# Tuning a nanobody against an Acinetobacter lipoprotein

The nanobody covers a patch of strands and loops on an Acinetobacter lipoprotein, where exposed hydrophobic side chains lie among acidic loop residues. All structures and binding effects here are computed estimates that no experiment has tested.

Target sequence: MKKLIFAGLCLSLSTLACAGAKESLVGKRLVLDLPDTECAGLSFAKNGKDAAMYAEMGQCQDPLPLRVKWLDDKTFILIEKVRTNNISPPRSYLYKVQSVNQHYVKLTQIWTGWGDSKDDTLGYYFK

Starting nanobody: DVQLQASGGGSVQAGGSLRLSCVASQNIDIFLTMGWYRQVPGSQRERVALISSSSTYYAGSVEGRFTISRDNAKNSIYLQMNNLKPEDSAVYYCRAFLPRLYWGQGTQVTVSS

Structure prediction before any mutation:
Amino acid sequence: MKKLIFAGLCLSLSTLACAGAKESLVGKRLVLDLPDTECAGLSFAKNGKDAAMYAEMGQCQDPLPLRVKWLDDKTFILIEKVRTNNISPPRSYLYKVQSVNQHYVKLTQIWTGWGDSKDDTLGYYFK
Amino acid sequence: DVQLQASGGGSVQAGGSLRLSCVASQNIDIFLTMGWYRQVPGSQRERVALISSSSTYYAGSVEGRFTISRDNAKNSIYLQMNNLKPEDSAVYYCRAFLPRLYWGQGTQVTVSS
């Protein structure tokens, strides 16, 4: 169990070092920390605009390309980048960064569907 | 909230066939993948068959005998199991992935030699 906490000590650091969450994810590959999961997860391109979602299918060689829009340092939306069908609008996935350190991140997917349901928090390892 | 209801299990003689069904409470187009896993008591769940909008995957032990399919109009996936063997006996679970995991209740398949 890691004991290091990315505290974001703003008094001694620049705004970029203090912000933490967005900067910590840009350019990174995240792998879901779940049983029976080898490669599913997310990636964030270094350009800060592109992302991908990896479903557990084969060796995850065909990720879903997405664009990412950061609403604030800890909140982002992933939106389908290419048309996958002719009948629905682009799917989108709303996330909040619950915690992040140098080895592990917890993301909460905010429920945006019909009715009342719980948000879902999952952990990821950095690859 | 997403609910998955698996059905179609039962007892059959070796060489027989069964068809499993999994009905989702929502349009299945929202899921990145859906599929079937199975579990024998005392073992971990193992992947059996997975399906996306463009691809399928089968475990080697069932390839050529099992067929997974989707029916978007009925919010369902199916597993057609042919030429069943005693080693196919297990509890079969439906799963959907949207980076959340949703599991159905199991349905028992028992294949007698």

Numbering is sequential along each chain rather than by an antibody scheme. Swaps are always in the nanobody, and each variant is built on and compared with the running best, initially the starting design.

## 1. L32S

Leu32 in CDR1 rests against target Met53 and Ala55. Serine here is predicted to weaken binding. No reliable pose emerges, probably because a small polar side chain cannot cover this hydrophobic spot.

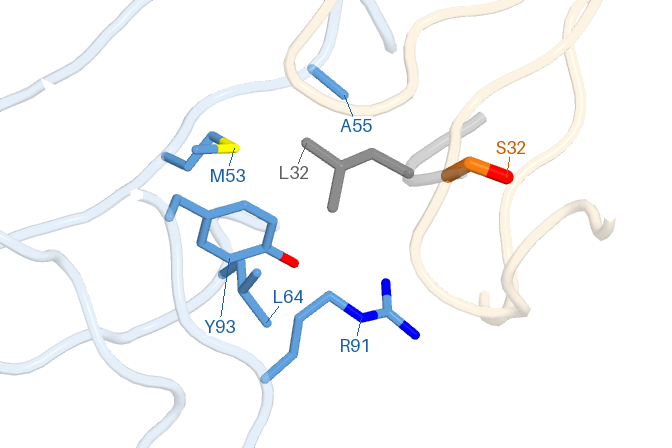
L32S near target Met53, Ala55 and Leu64, with the old side chain gray, the new one orange and target residues blue. These views use one predicted model apiece and draw its polar contacts as dashes; a bond that most other predictions lack is treated as absent in the text.

## 2. L98V/R100N

In CDR3, Leu98 grazes target Tyr93 and Gln109, while Arg100 forms a salt bridge with target Asp120 and hydrogen-bonds to the target's Lys118 backbone. Predicted binding is weaker, and the pose is uncertain. Asparagine lacks arginine's reach and charge, though either swap could be responsible.

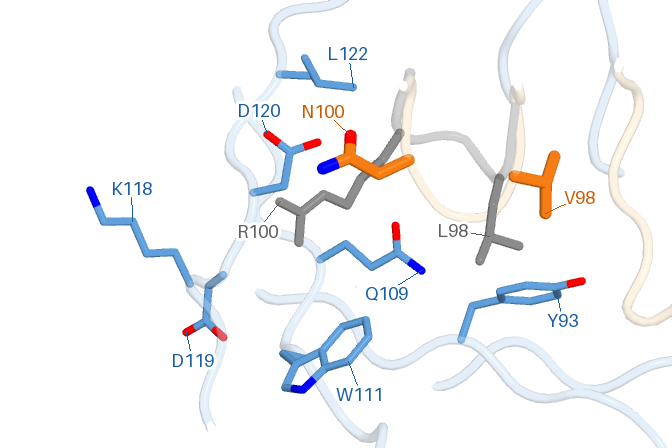
L98V/R100N overlaid on the earlier pose, near target Tyr93, Gln109 and Asp120.

## 3. L50W/R100H

Leu50 in CDR2 lies against target Glu56 and Met57, and Arg100 pairs with target Asp120. This variant is predicted to bind more weakly. Without a dependable pose, crowding by tryptophan and loss of the salt bridge are both plausible causes.

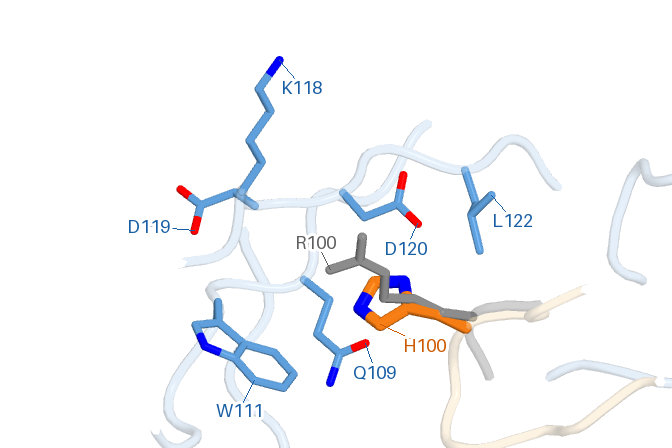
R100H near target Lys118, Asp119 and Asp120.

## 4. R100D

Now Arg100, the partner of target Lys118 and Asp120, changes alone. Aspartate is predicted to destabilize the complex severely. The model finds no convincing pose, likely because the swap replaces attraction to target Asp120 with repulsion.

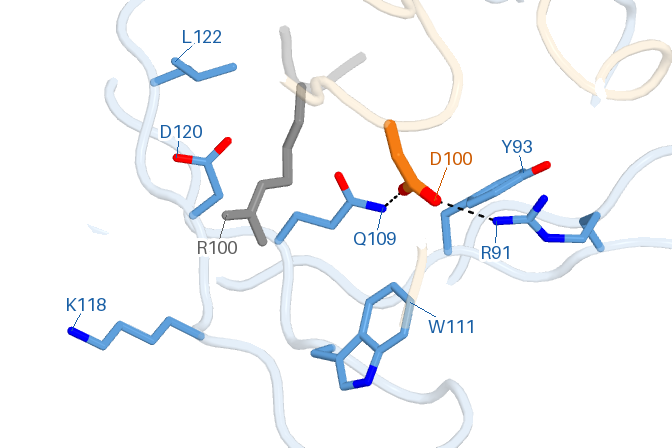
R100D near target Trp111, Lys118 and Asp120.

## 5. Q26W/S52I/P99S

Gln26 in CDR1 has no lasting contact, Ser52 in CDR2 meets target Met57, and Pro99 in CDR3 sits against target Met53, Tyr93 and Gln109. Predicted binding is much weaker. The pose is unresolved, so blame is hard to assign, although serine seems a poor match for proline's largely hydrophobic surroundings.

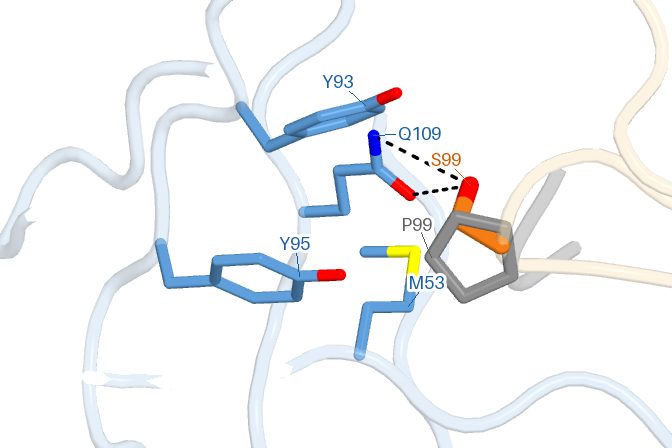
P99S near target Met53, Tyr93 and Gln109.

## 6. S53K/L101I

Ser53 in CDR2 makes no consistent contact, and Leu101 in CDR3 leans on target Leu34. The pair is predicted to strengthen binding and becomes the running best.

Lys53 hydrogen-bonds to the backbone of target Thr84, while Ile101 keeps the contact with target Leu34. Elsewhere, nanobody Leu32 reaches target Leu64, framework Gln44 meets target Pro35, and framework Arg47 bonds to the target's Asp36 backbone. Lysine's reach may help, as may a better seating of CDR3, but the two cannot be separated.

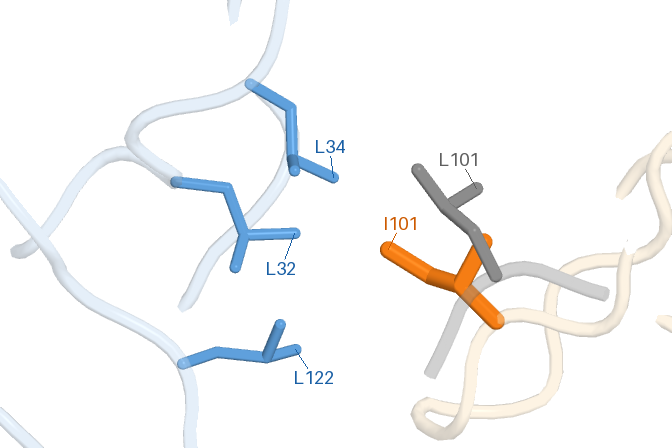
L101I near target Leu32, Leu34 and Leu122.

## 7. S52V

Ser52 only brushes target Met57 in the running best. With valine, the nanobody is predicted to bind far more weakly.

Val52 touches target Gln59, and nanobody Arg95 gains a salt bridge to target Glu56. However, nanobody Leu32 loses target Met53 and Leu64, and Thr33 loses target Ala55. A branched side chain here seems to shift CDR1 off its hydrophobic footing, which could also apply to the earlier isoleucine.

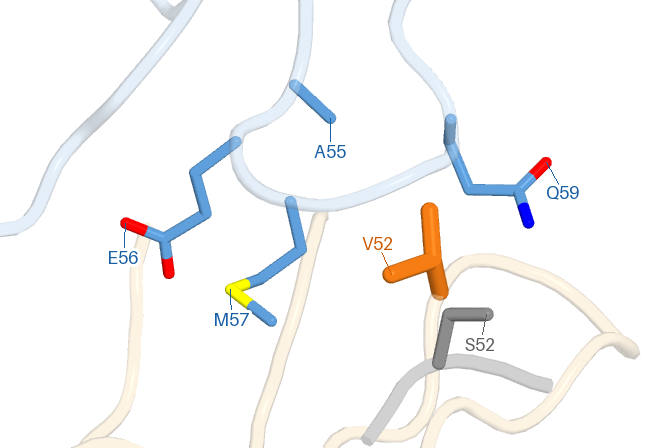
S52V near target Glu56, Met57 and Gln59.

## 8. T33S

Thr33 in CDR1 nestles against target Ala55 and Met57. Predicted binding is essentially unchanged, so threonine stays. Ser33 only skims target Ala55, Glu56 and Met57, while nanobody Ser54 gains a hydrogen bond to target Asp62. The methyl group appears dispensable, or its loss is offset.

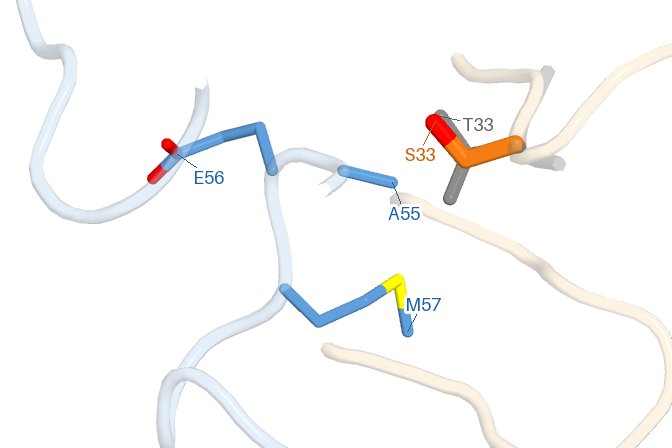
T33S near target Ala55, Glu56 and Met57.

## 9. I101V

Ile101 sits against target Leu34. Trimming it to valine is predicted to weaken binding sharply. Val101 hardly reaches that residue, which suggests the contact needs the length of leucine or isoleucine.

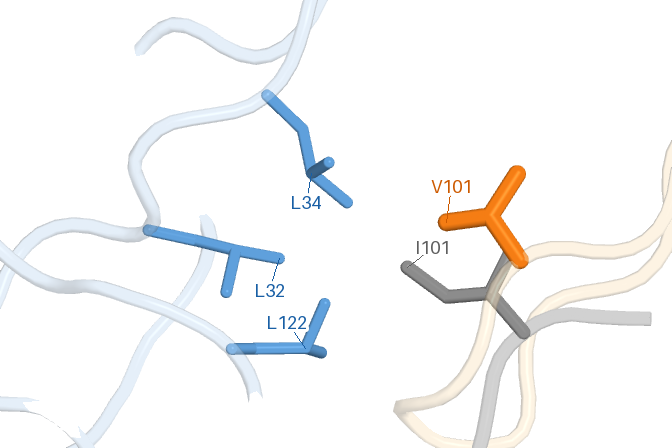
I101V near target Leu32, Leu34 and Leu122.

## 10. S55H

Ser55 in CDR2 lightly touches target Met57 and Gly58. Histidine is predicted to stabilize the complex and is carried forward.

His55 lies against target Gln61 and Asp62 and hydrogen-bonds to both, and nanobody Ser54 also bonds to that aspartate. The larger polar ring apparently spans a gap that serine leaves open.

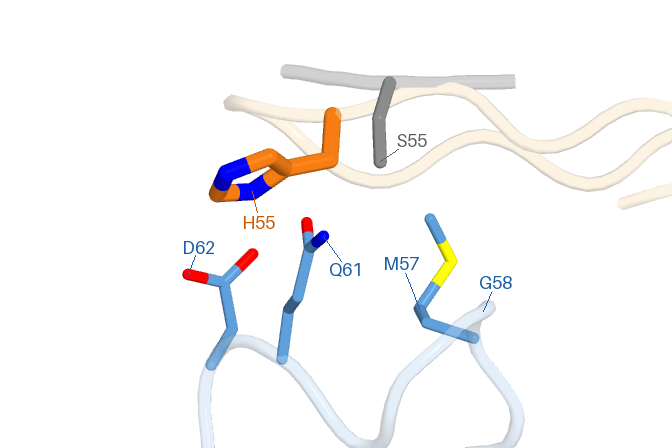
S55H near target Met57, Gln61 and Asp62.

## 11. H55S/T56K/P99A

His55 bonds to target Gln61 and Asp62, its neighbor Thr56 grazes target Met57, and Pro99 contacts target Met53 and Tyr93. Together, the swaps are predicted to weaken binding greatly.

Ser55 gives up histidine's hydrogen bonds, Lys56 still only grazes target Met57, and Ala99 retains just target Met53. CDR1 loses contacts with target Asn86 and Ile87, although nanobody Arg100 gains bonds to target Gln109. Undoing the previous gain probably explains part of the drop.

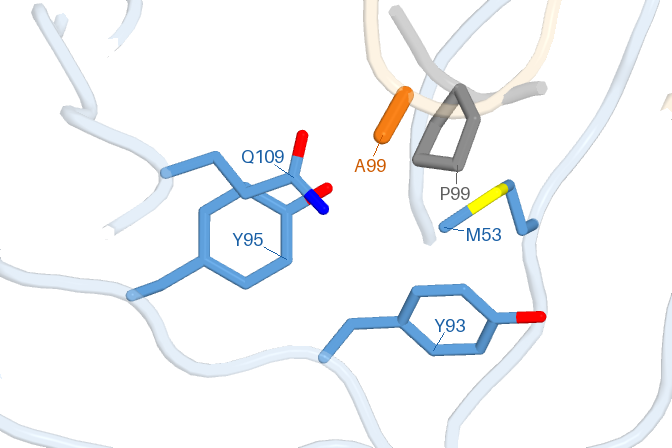
P99A near target Met53, Tyr93 and Gln109.

## 12. S54T/L98I/P99A

Ser54 hydrogen-bonds to target Asp62, Leu98 skims target Arg91 and Tyr93, and Pro99 rests on target Met53 and Tyr93. This combination is predicted to bind more tightly and becomes the running best.

Thr54 and Ala99 preserve their predecessors' contacts, while Ile98 settles against target Arg91 and Tyr93. Nanobody Arg100 bonds to target Gln109, although CDR1 again loses contacts with target Asn86 and Ile87. Closer CDR3 packing is a reasonable explanation, but no swap is isolated. P99A appears in both this variant and the previous one, so it evidently does not decide the outcome alone.

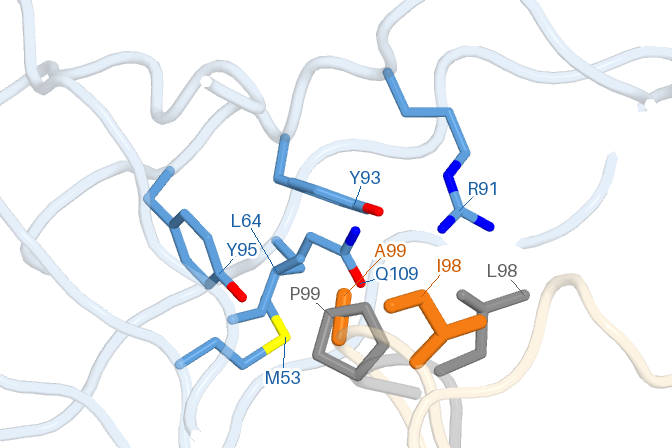
L98I and P99A near target Met53, Arg91 and Tyr93.

## 13. L32R/I101Q

Nanobody Leu32 covers target Met53, Ala55 and Leu64, and Ile101 covers target Leu34. Predicted binding is far weaker, with no trustworthy pose. Both swaps put polar groups against hydrophobic surface, a likely mismatch that echoes L32S.

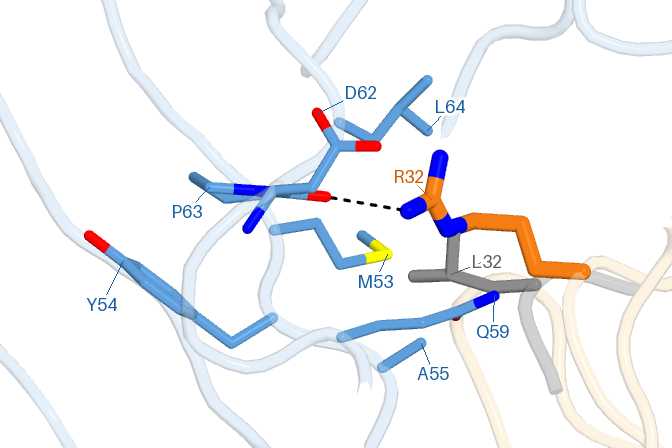
L32R near target Met53, Ala55 and Leu64.

## 14. N27L/A99W

Asn27 in CDR1 touches target Ile87, and Ala99 fits against target Met53 and Tyr93. The pair is predicted to destabilize the complex markedly, and the pose is unclear. Tryptophan may be too large for a space that accepts proline or alanine, though N27L could contribute.

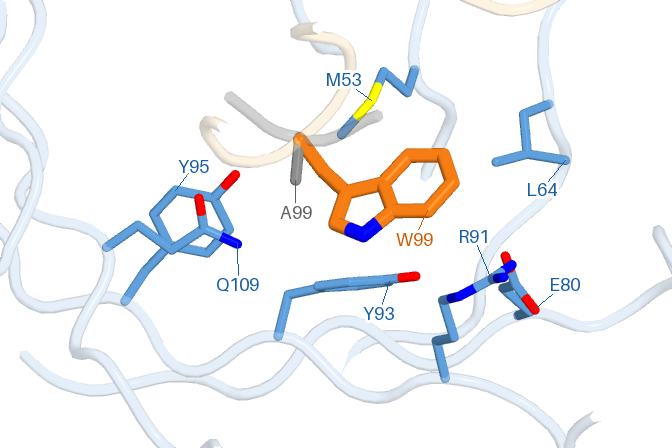
A99W near target Met53, Arg91 and Tyr93.

## 15. T33H

Thr33 contacts target Ala55 and Met57. Histidine is predicted to weaken binding substantially.

His33 keeps target Ala55 and bonds to the target's Glu56 backbone, but no longer rests on target Met57. Nanobody Tyr57 loses target Gly58, and Arg100 loses target Trp111. Since serine is tolerated, the ring's bulk probably unsettles the wider interface.

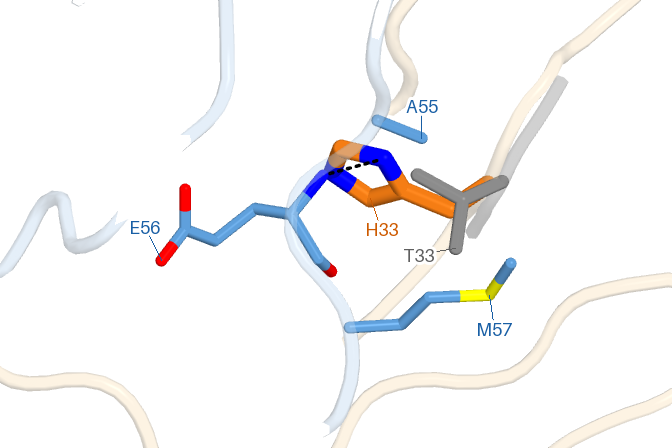
T33H near target Ala55, Glu56 and Met57.

## 16. N27Y/D29L

In CDR1, Asn27 lies against target Ile87, while Asp29 brushes target Thr84 and Asn85. The variant is predicted to bind much more weakly.

Neither new side chain holds a contact. Nanobody Ile30 gains packing against target Arg91 and Thr33 moves from target Ala55 to Glu56, while the framework loses contacts with target Pro35 and Asp36. The nanobody seems to shift, for reasons the contacts do not reveal.

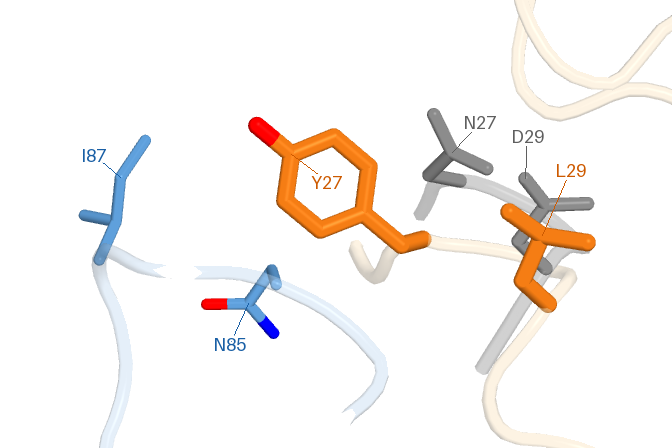
N27Y/D29L near target Asn85 and Ile87.

## 17. R100P

Arg100 hydrogen-bonds to target Gln109 and the target's Lys118 backbone, and lies against target Trp111 and Asp120. With proline, predicted binding is drastically weaker, and no reliable pose is found. Proline cannot donate those bonds and may also distort CDR3.

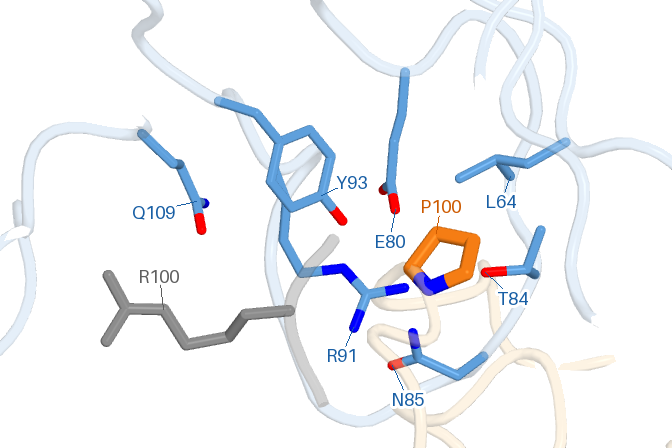
R100P overlaid on the earlier pose, near target Arg91, Tyr93 and Gln109.

## What this target wants

The best design is variant 12, which carries S53K/S54T/S55H/L98I/P99A/L101I. It is predicted to bind far more tightly than the start, with a confidently modeled interface.

Final nanobody: DVQLQASGGGSVQAGGSLRLSCVASQNIDIFLTMGWYRQVPGSQRERVALISKTHTYYAGSVEGRFTISRDNAKNSIYLQMNNLKPEDSAVYYCRAFIARIYWGQGTQVTVSS

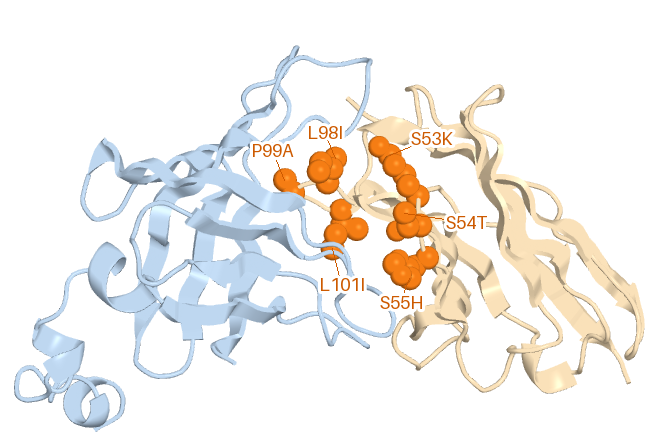
The final complex, with the target pale blue, the nanobody pale orange and side chains that differ from the start as orange spheres.

The predictions favor well-fitted hydrophobic contacts: nanobody Leu32 on target Met53, Ala55 and Leu64, and Ile101 on target Leu34. Ile98 and a compact residue at 99 also suit the area around target Tyr93, though neither was tested alone.

Around these contacts, the models favor hydrogen-bond donors with enough reach. Nanobody Arg100 engages target Gln109, Lys118 and Asp120, and every variant replacing it loses predicted binding. His55 and Thr54 meet target Asp62, and Lys53 reaches the target's Thr84 backbone. Framework Arg47, never varied, forms salt bridges with target Asp36, Glu38 and Glu56.

The predictions argue against polar residues at nanobody position 32, a shorter side chain at 101, aspartate or proline at 100, and extra bulk at 33 or 52. A new hydrogen bond or salt bridge is not expected to help if it costs the packing already in place.